Engineer: The target is a HEAT repeat domain-containing protein from Pantoea, possibly one domain of it, and the standout feature of its site is a tyrosine beside two acidic residues. The binder is a nanobody. Residues are numbered sequentially along each chain, not by an antibody scheme.

Target sequence: MGSVEDTNENALELIGSITRQILLNSPKVSKEDLINALNKLSRDTDDWYVKAACLRALQMLKNRLH

Starting binder sequence: QVQLQESGGGLVQAGGSLRLSCAASGTTLGNKRVGWYRQAPGKEREFVATIASFNVKVYADSVKGRFTISRDNAKNTVYLQMNSLKPEDTAVYYCAVAVGRRPRSGDDYDYWGQGTQVTVSS

Computed backbone of the complex, before any changes:
């Protein structure tokens, strides 16, 4: 089963992946662009691992991990 | 008809490396969840690693740091790179894919391969 370390690593990877996607169509990426994309993915995905990574990535962007 | 074929197994000395391949036909692996499992004689099937959409990856604690899962969508293939192999890694390795959007469980896969034998000698 996955671990907290896996979720953190996946969250960072996901932020990077979404950033790259946005830059393909825009010269800049804002924090709000990332949050909006992650919220949409979290709602749309049926995959538990992807949802967990989205939620952790949102925590990283909105609030610092404690 | 969806079929998965594992390859790349064999006999290797402890400390060695192997790369397993899981090639698919009848579906594209794309963003689908693909997992690797293994089963040694007399033991229950054991989770090894999974790759999901957006390159989200999960590993069993026993293989973390030694095994790496990846995918090559151009070849419709998922790989398991196995480094620093130990005798306890000896097993038949199976790949599996979830093709529908229904399953939410980590172990709920629709199709399984026939397996490839990995034997690690001391």
């Amino acid at each position: 089963m996955g671990s907290v370390e896996d979720t953190n690593e996946n969250a960072l990877e996901l932020i990077g992946s979404i950033t790259r996607q946005i830059l393909l169509n825009s010269p800049k990426v804002s924090k709000e662009d990332l949050i909006n994309a992650l919220n949409k993915l979290s709602r749309d995905t049926d995959d538990w691992y992807v949802k967990a990574a989205c939620l952790r990535a949102l925590q990283m962007l909105k609030n610092r991990l404690h | 008809q969806v079929q998965l074929q594992e390859s790349g197994g064999g006999l290797v000395q402890a400390g060695g490396s192997l790369r397993l391949s899981c090639a698919a036909s009848g579906t594209t692996l794309g963003n689908k969840r693909v997992g690797w499992y293994r089963q040694a004689p007399g033991k229950e099937r054991e989770f090894v690693a999974t790759i999901a959409s957006f390159n989200v990856k999960v590993y069993a604690d026993s293989v973390k740091g030694r095994f790496t899962i990846s995918r090559d969508n151009a070849k419709n293939t998922v790989y398991l790179q196995m480094n620093s192999l130990k005798p306890e890694d000896t097993a038949v390795y199976y790949c599996a894919v979830a093709v529908g959007r229904r399953p939410r469980s980590g172990d709920d896969y629709d199709y399984w391969g026939q397996g490839t034998q990995v034997t690690v000698s001391s």

How does the starting binder use that tyrosine?

Analyst: The tyrosine is target Y49, and four binder residues lie against it: R33 in CDR1 and T50, V56 and V58 in CDR2. R33 also forms a salt bridge with target D47. Further along CDR2, F54 sits against target L14 and L41, while the backbones of K57 and Y59 hydrogen-bond to target N10 and D6. Framework K64 forms salt bridges with target E5 and D6. In CDR3, R104 rests on target D46. All of this, like every outcome we discuss, is what a structure prediction model expects, and real binding may differ.

Engineer: The first candidate carries three CDR2 mutations, A52S/F54L/Y59V. How does it compare with the parent sequence?

Analyst: It ranks worse, so the parent sequence stays. In the parent, F54 fills the space by L14 and L41, A52 only grazes D47 and V50, and Y59 offers its backbone to D6. The model doesn't place the candidate reliably, so its new contacts can't be read. With three mutations together, none can be singled out.

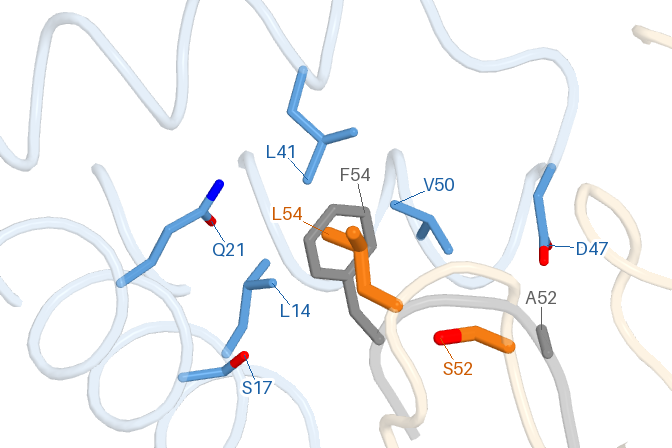
Close-up of F54L and A52S, old side chains gray and new ones orange, with target residues including L14, L41, D47 and V50 in blue. Throughout, dashed lines are the polar contacts of just the one model drawn; the text counts only contacts that most of the models share.

Engineer: From the same parent, P103S puts a small polar residue in CDR3. What changes?

Analyst: Predicted affinity is about the same, and the parent is kept. P103 lightly touches target D46. S103 rests against D46 more fully and adds a hydrogen bond between the two backbones. That extra contact brings no clear predicted gain, and the contacts don't say why.

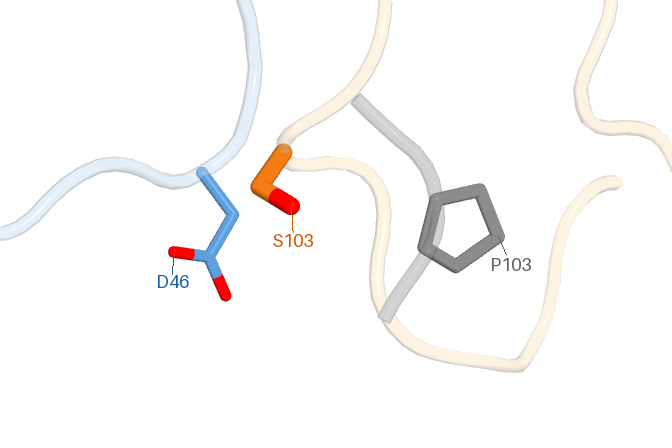
Close-up of P103S beside target D46, with the old binder laid onto the new pose.

Engineer: Now A52R, in CDR2, again on the starting sequence. Does a long, charged side chain suit that spot?

Analyst: This candidate is expected to be a stronger binder, and it becomes the parent sequence. A52 makes only slight contact with D47 and V50. R52 lies against D47 and Y49 and forms a salt bridge with D47. Opposite charges probably favor the swap. K57 also gains a salt bridge with target E13, while R33 and T50 lose their packing against Y49.

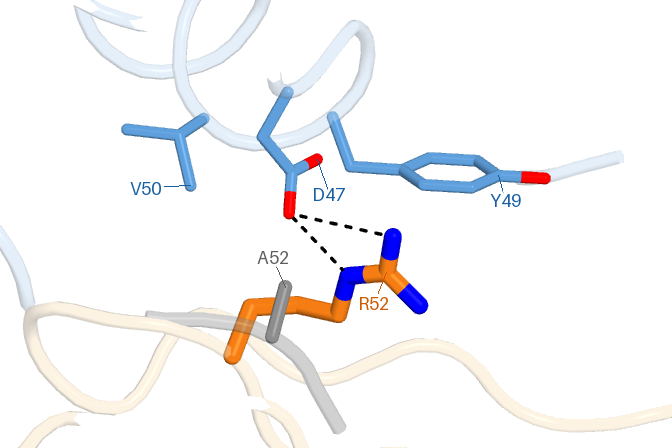
Close-up of A52R with target residues D47, Y49 and V50.

Engineer: With R52 in the parent, what does F54N do in CDR2?

Analyst: Predicted affinity falls by a large margin, so the R52 parent stands. F54 is the residue nestled against L14 and L41, and the model can't settle N54 into a trustworthy position. A likely reason is polarity: asparagine is a poor match for two leucines.

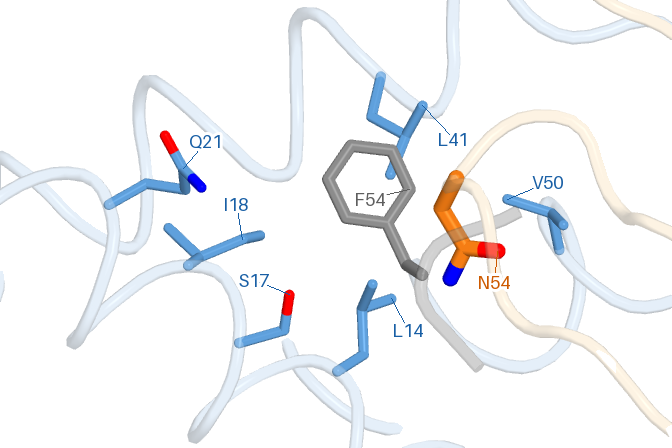
Close-up of F54N with target residues including L14, L41 and V50.

Engineer: In CDR3, G106P replaces the most flexible residue with a rigid one. How does that candidate rank?

Analyst: Far worse, and the parent is unchanged. G106 has no lasting contact with the target, and the candidate's pose is too uncertain to show what P106 would touch. The contacts therefore don't explain the drop.

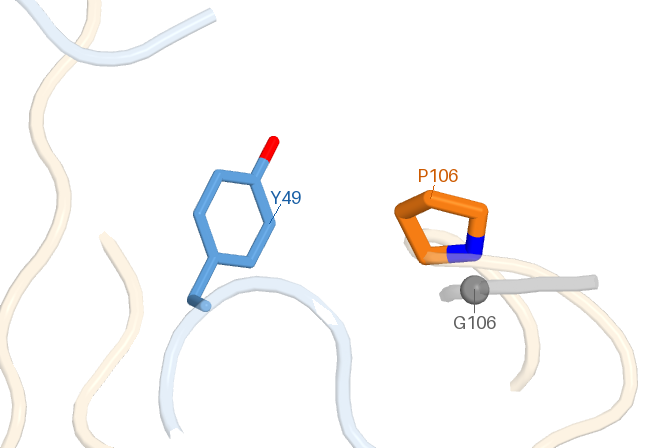
Close-up of G106P near target Y49, with the variant laid onto the earlier design's pose.

Engineer: The next candidate changes three positively charged residues, one per CDR: R33T/R52D/R104K. What is expected?

Analyst: A much weaker binder; the parent is retained. R52 holds D47 through its salt bridge, R33 now only brushes D46 and D47, and R104 has no stable contact. No reliable pose emerges for the candidate. Aspartate at 52 would set negative charge against negative D47, which may contribute, but the three mutations can't be separated.

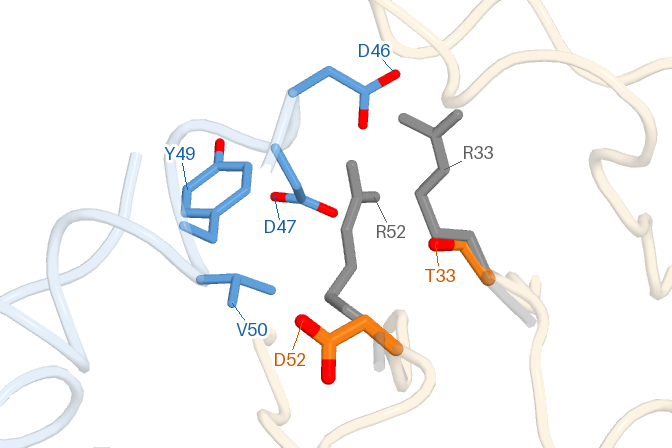
Close-up of R52D and R33T with target residues D46, D47, Y49 and V50, the variant laid onto the earlier design's pose.

Engineer: K57L trades a charged CDR2 side chain for a greasy one. Better or worse?

Analyst: It ranks far worse, and the parent carries on. K57 pairs with E13 through its side chain and with N10 through its backbone. L57 isn't positioned with confidence. Leucine has no charge to offer E13, which probably hurts.

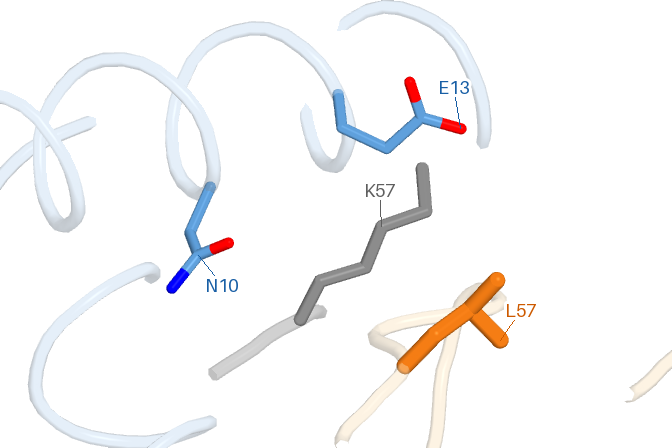
Close-up of K57L with target residues N10 and E13.

Engineer: R33Y puts an aromatic in CDR1, still on the R52 parent. Does it help?

Analyst: No, the candidate is expected to be a weaker binder, and the parent holds. R33 makes only light contact with D46 and D47 here, and where Y33 would sit is unclear. Such thin contacts don't account for the loss.

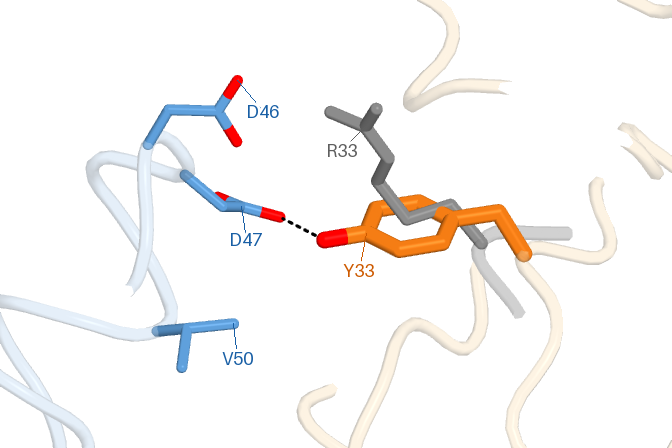
Close-up of R33Y with target residues D46, D47 and V50.

Engineer: What about F54D/N55V/R102Y, two mutations in CDR2 and one in CDR3?

Analyst: Predicted affinity drops sharply, leaving the parent in place. F54 covers L14 and L41, while N55 and R102 only skim N10 and D46. The model gives no dependable placement for the new residues. A charged aspartate facing leucines is a plausible problem, though the other two mutations could share the blame.

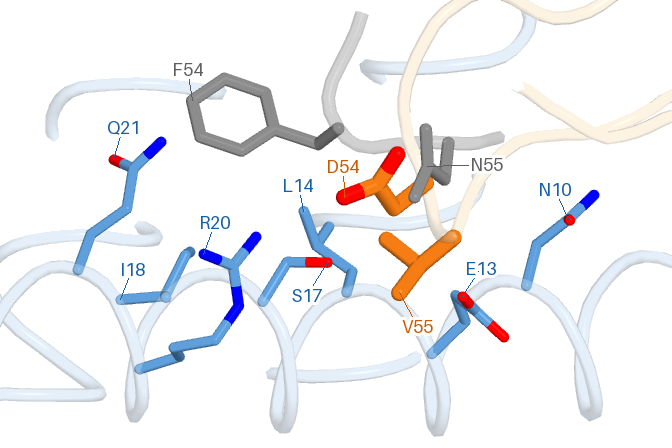
Close-up of N55V and F54D with target residues including N10, E13, L14 and Q21, the variant laid onto the earlier design's pose.

Engineer: R52V tests CDR2 position 52 alone, with a small hydrophobic residue. How does it fare?

Analyst: Much worse in the ranking, so R52 remains. R52 bridges to D47 and lies along Y49; V52 has no settled pose. Valine can't form a salt bridge, and losing that charge pairing is the likeliest cause.

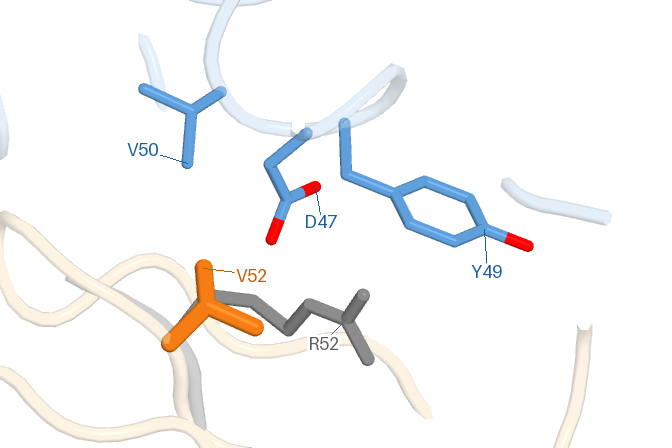
Close-up of R52V with target residues D47, Y49 and V50, the variant laid onto the earlier design's pose.

Engineer: Then R52A/F54Y/G106P, with two mutations in CDR2 and one in CDR3?

Analyst: This one ranks worse, and the parent is kept. A52 has only faint contact with D47 and V50, so the salt bridge is gone, as is K57's with E13. Y54 keeps F54's place against L14 and L41. P106 reaches M1, W48 and Y49, and R33 and T50 regain Y49. The lost charge pairing may outweigh those gains, but the mutations came together.

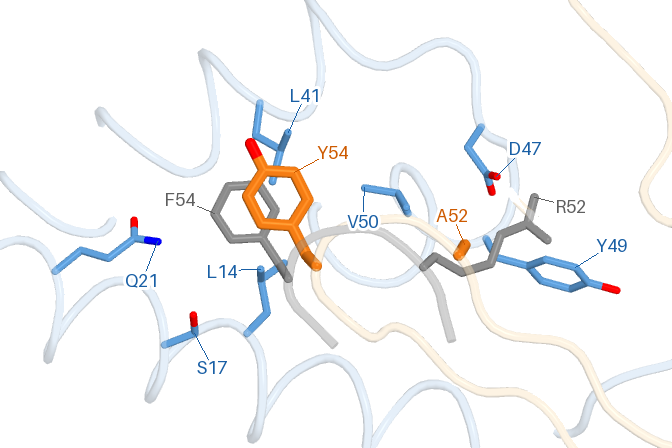
Close-up of F54Y and R52A with target residues including L14, L41, D47 and Y49.

Engineer: Keep R52, then, and try R33P/F54Y/G106P, which touches all three CDRs. What happens?

Analyst: The candidate is expected to be a stronger binder and becomes the new parent sequence. Y54 again covers L14 and L41, T50 returns to Y49, and P106 makes light contact with Y49. P33 only grazes D47, and K57 loses its bridge to E13. Which mutation helps is unresolved: G106P alone ranks far worse, so its effect seems to depend on its partners.

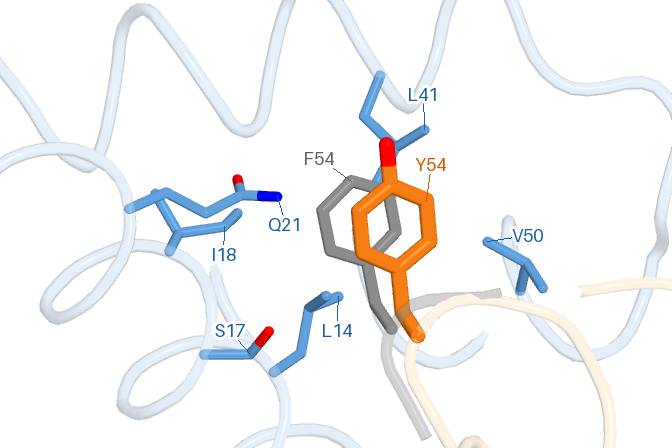
Close-up of F54Y with target residues including L14, L41 and V50.

Engineer: On this new parent, P106H changes the CDR3 proline to histidine. Any difference?

Analyst: Little: the two rank about the same, and the parent with P106 stays. Both residues touch Y49 only lightly. T50 loses its packing on Y49 and Y59 its backbone hydrogen bond to D6, yet the ranking hardly moves, which the contacts don't explain.

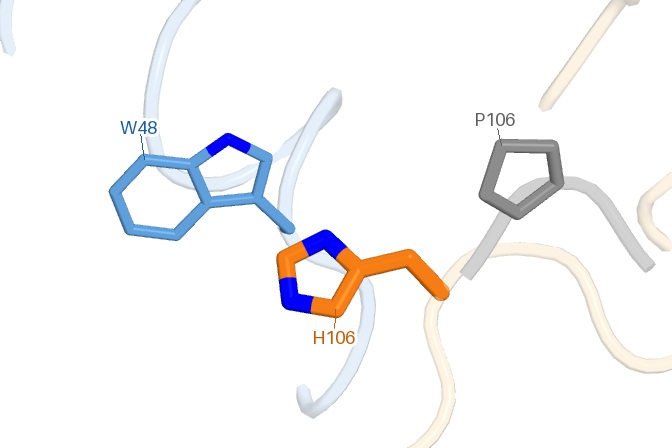
Close-up of P106H near target W48, with the old binder laid onto the new pose.

Engineer: S53F/V56K/R104W combines two CDR2 mutations with one in CDR3. How does it rank?

Analyst: Far worse, with no change of parent. V56 sits against N10, Y49 and V50, S53 lightly meets V50, and R104's backbone hydrogen-bonds to W48. None of the replacements is placed confidently. Bulk at 53 and charge at 56 are both suspects, but this candidate can't tell them apart.

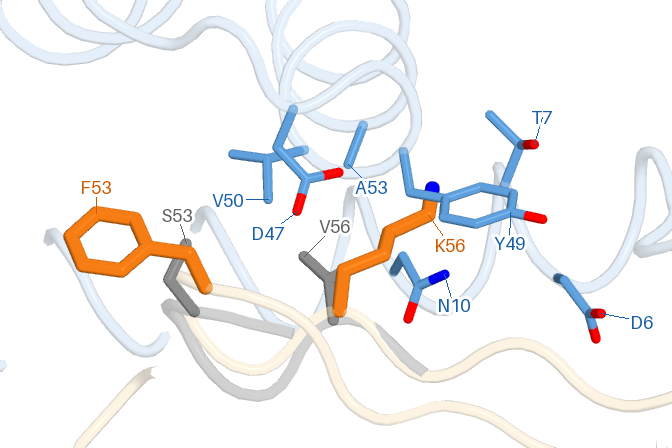
Close-up of V56K and S53F with target residues including N10, D47, Y49 and V50, the variant laid onto the earlier design's pose.

Engineer: V56L, in CDR2, is a gentler change: one hydrophobic residue for a larger one. Does the size matter?

Analyst: It seems to. Predicted affinity rises, and the L56 candidate becomes the parent. V56 touches N10, Y49 and V50; L56 touches N10, E13 and V50. Leucine's greater bulk probably fills this patch better. Around it, Y54 gains V50, P106 gains W48, and K64 gains a salt bridge with E9 while losing its hydrogen bond to S3.

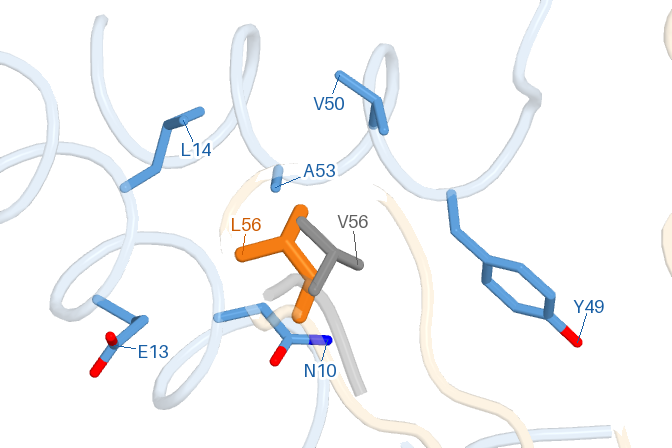
Close-up of V56L with target residues including N10, E13, Y49 and V50.

Engineer: On the L56 parent, K57N keeps CDR2 position 57 polar but removes its charge. What follows?

Analyst: A far weaker binder is expected, so K57 stays. The surprise is that N57 keeps the same backbone hydrogen bond to N10. K57 has no salt bridge in this parent, so the listed contacts don't explain the fall.

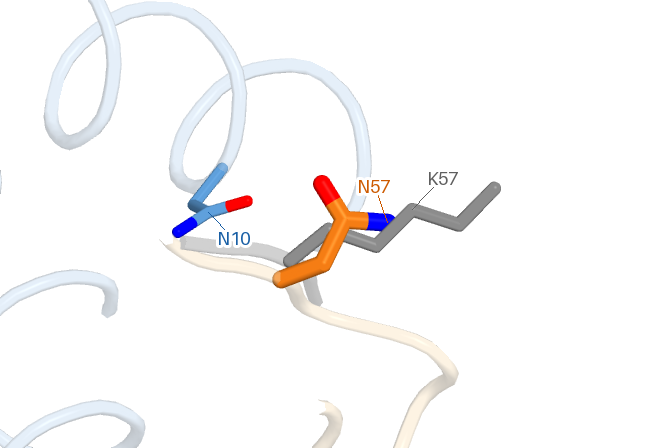
Close-up of K57N with target residue N10.

Engineer: And L56K, a charged residue at CDR2 position 56?

Analyst: It ranks far worse, and L56 is retained. L56 lies against N10, E13 and V50, whereas K56 can't be placed with confidence. Although E13 is acidic, a charged side chain probably suits the hydrophobic contact with V50 poorly. Here lysine at 56 is tested alone, so the loss belongs to it.

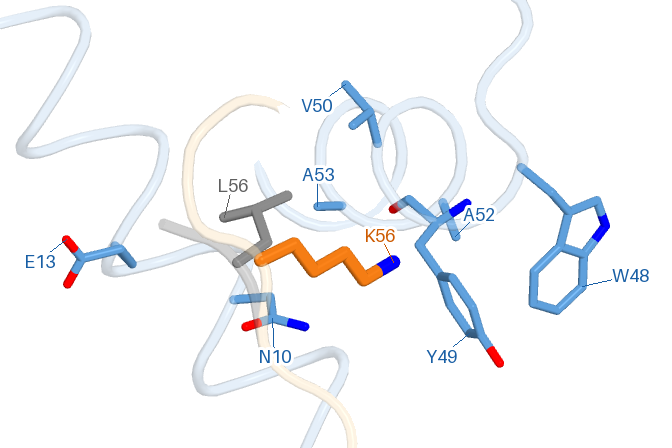
Close-up of L56K with target residues including N10, E13, Y49 and V50, the variant laid onto the earlier design's pose.

Engineer: S53F, also in CDR2, now comes by itself on the L56 parent. Is the larger side chain tolerated?

Analyst: Apparently not; predicted affinity falls steeply and the parent is unchanged. S53 makes slight contact with V50, and F53 has no reliable position. The likeliest reason is size: phenylalanine may be too bulky here.

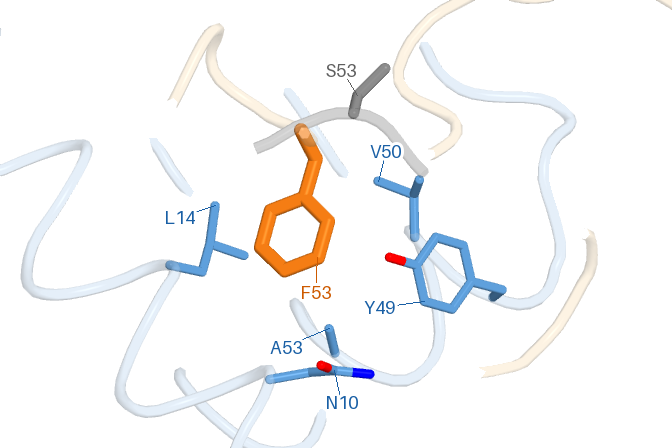
Close-up of S53F with target residues including N10, Y49, V50 and A53.

Engineer: That completes the candidates. Which sequence is best?

Analyst: The L56 parent, which differs from the start by R33P/A52R/F54Y/V56L/G106P. It ranks far better than the starting sequence, and its predicted interface is moderately confident.

Best binder sequence: QVQLQESGGGLVQAGGSLRLSCAASGTTLGNKPVGWYRQAPGKEREFVATIRSYNLKVYADSVKGRFTISRDNAKNTVYLQMNSLKPEDTAVYYCAVAVGRRPRSPDDYDYWGQGTQVTVSS

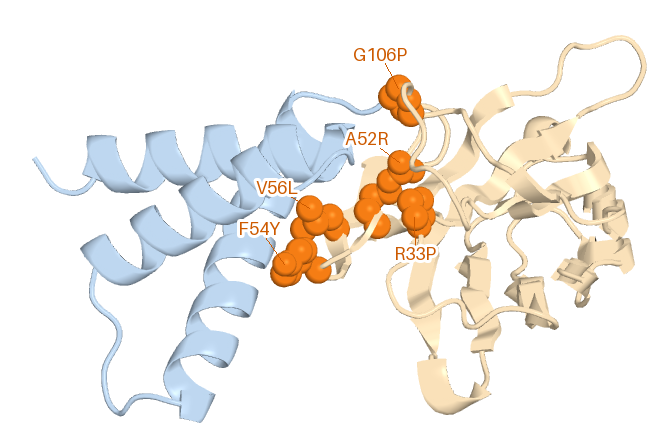
The whole final complex, target pale blue and binder pale orange, with the side chains that differ from the start as orange spheres.

Engineer: So what does this target want from a binder?

Analyst: The predictions favor a CDR2-centered interface. Position 52 wants arginine, for D47 and Y49; valine there loses badly. Position 54 wants a broad aromatic against L14 and L41. Phenylalanine and tyrosine both fit, while asparagine fails alone and aspartate fails in company. Position 56 wants a hydrophobic residue, leucine over valine, and not lysine. Position 57 should stay lysine, since leucine and asparagine both rank far worse, even though contacts explain only part of that. Position 53 should stay small.

Around that core, T50 and V58 lie against Y49, Y59's backbone reaches D6, and K64 answers the acidic D6 and E9. None of these four is tested alone, so their importance is inferred from contacts.

Positions 33 and 106 call for caution. Proline at both appears in the best sequence, but R33P is never tested alone, and G106P alone ranks far worse on an earlier parent. At 106, histidine does about as well as proline. The predictions favor keeping the CDR2 core and judging changes at 33 and 106 in combination.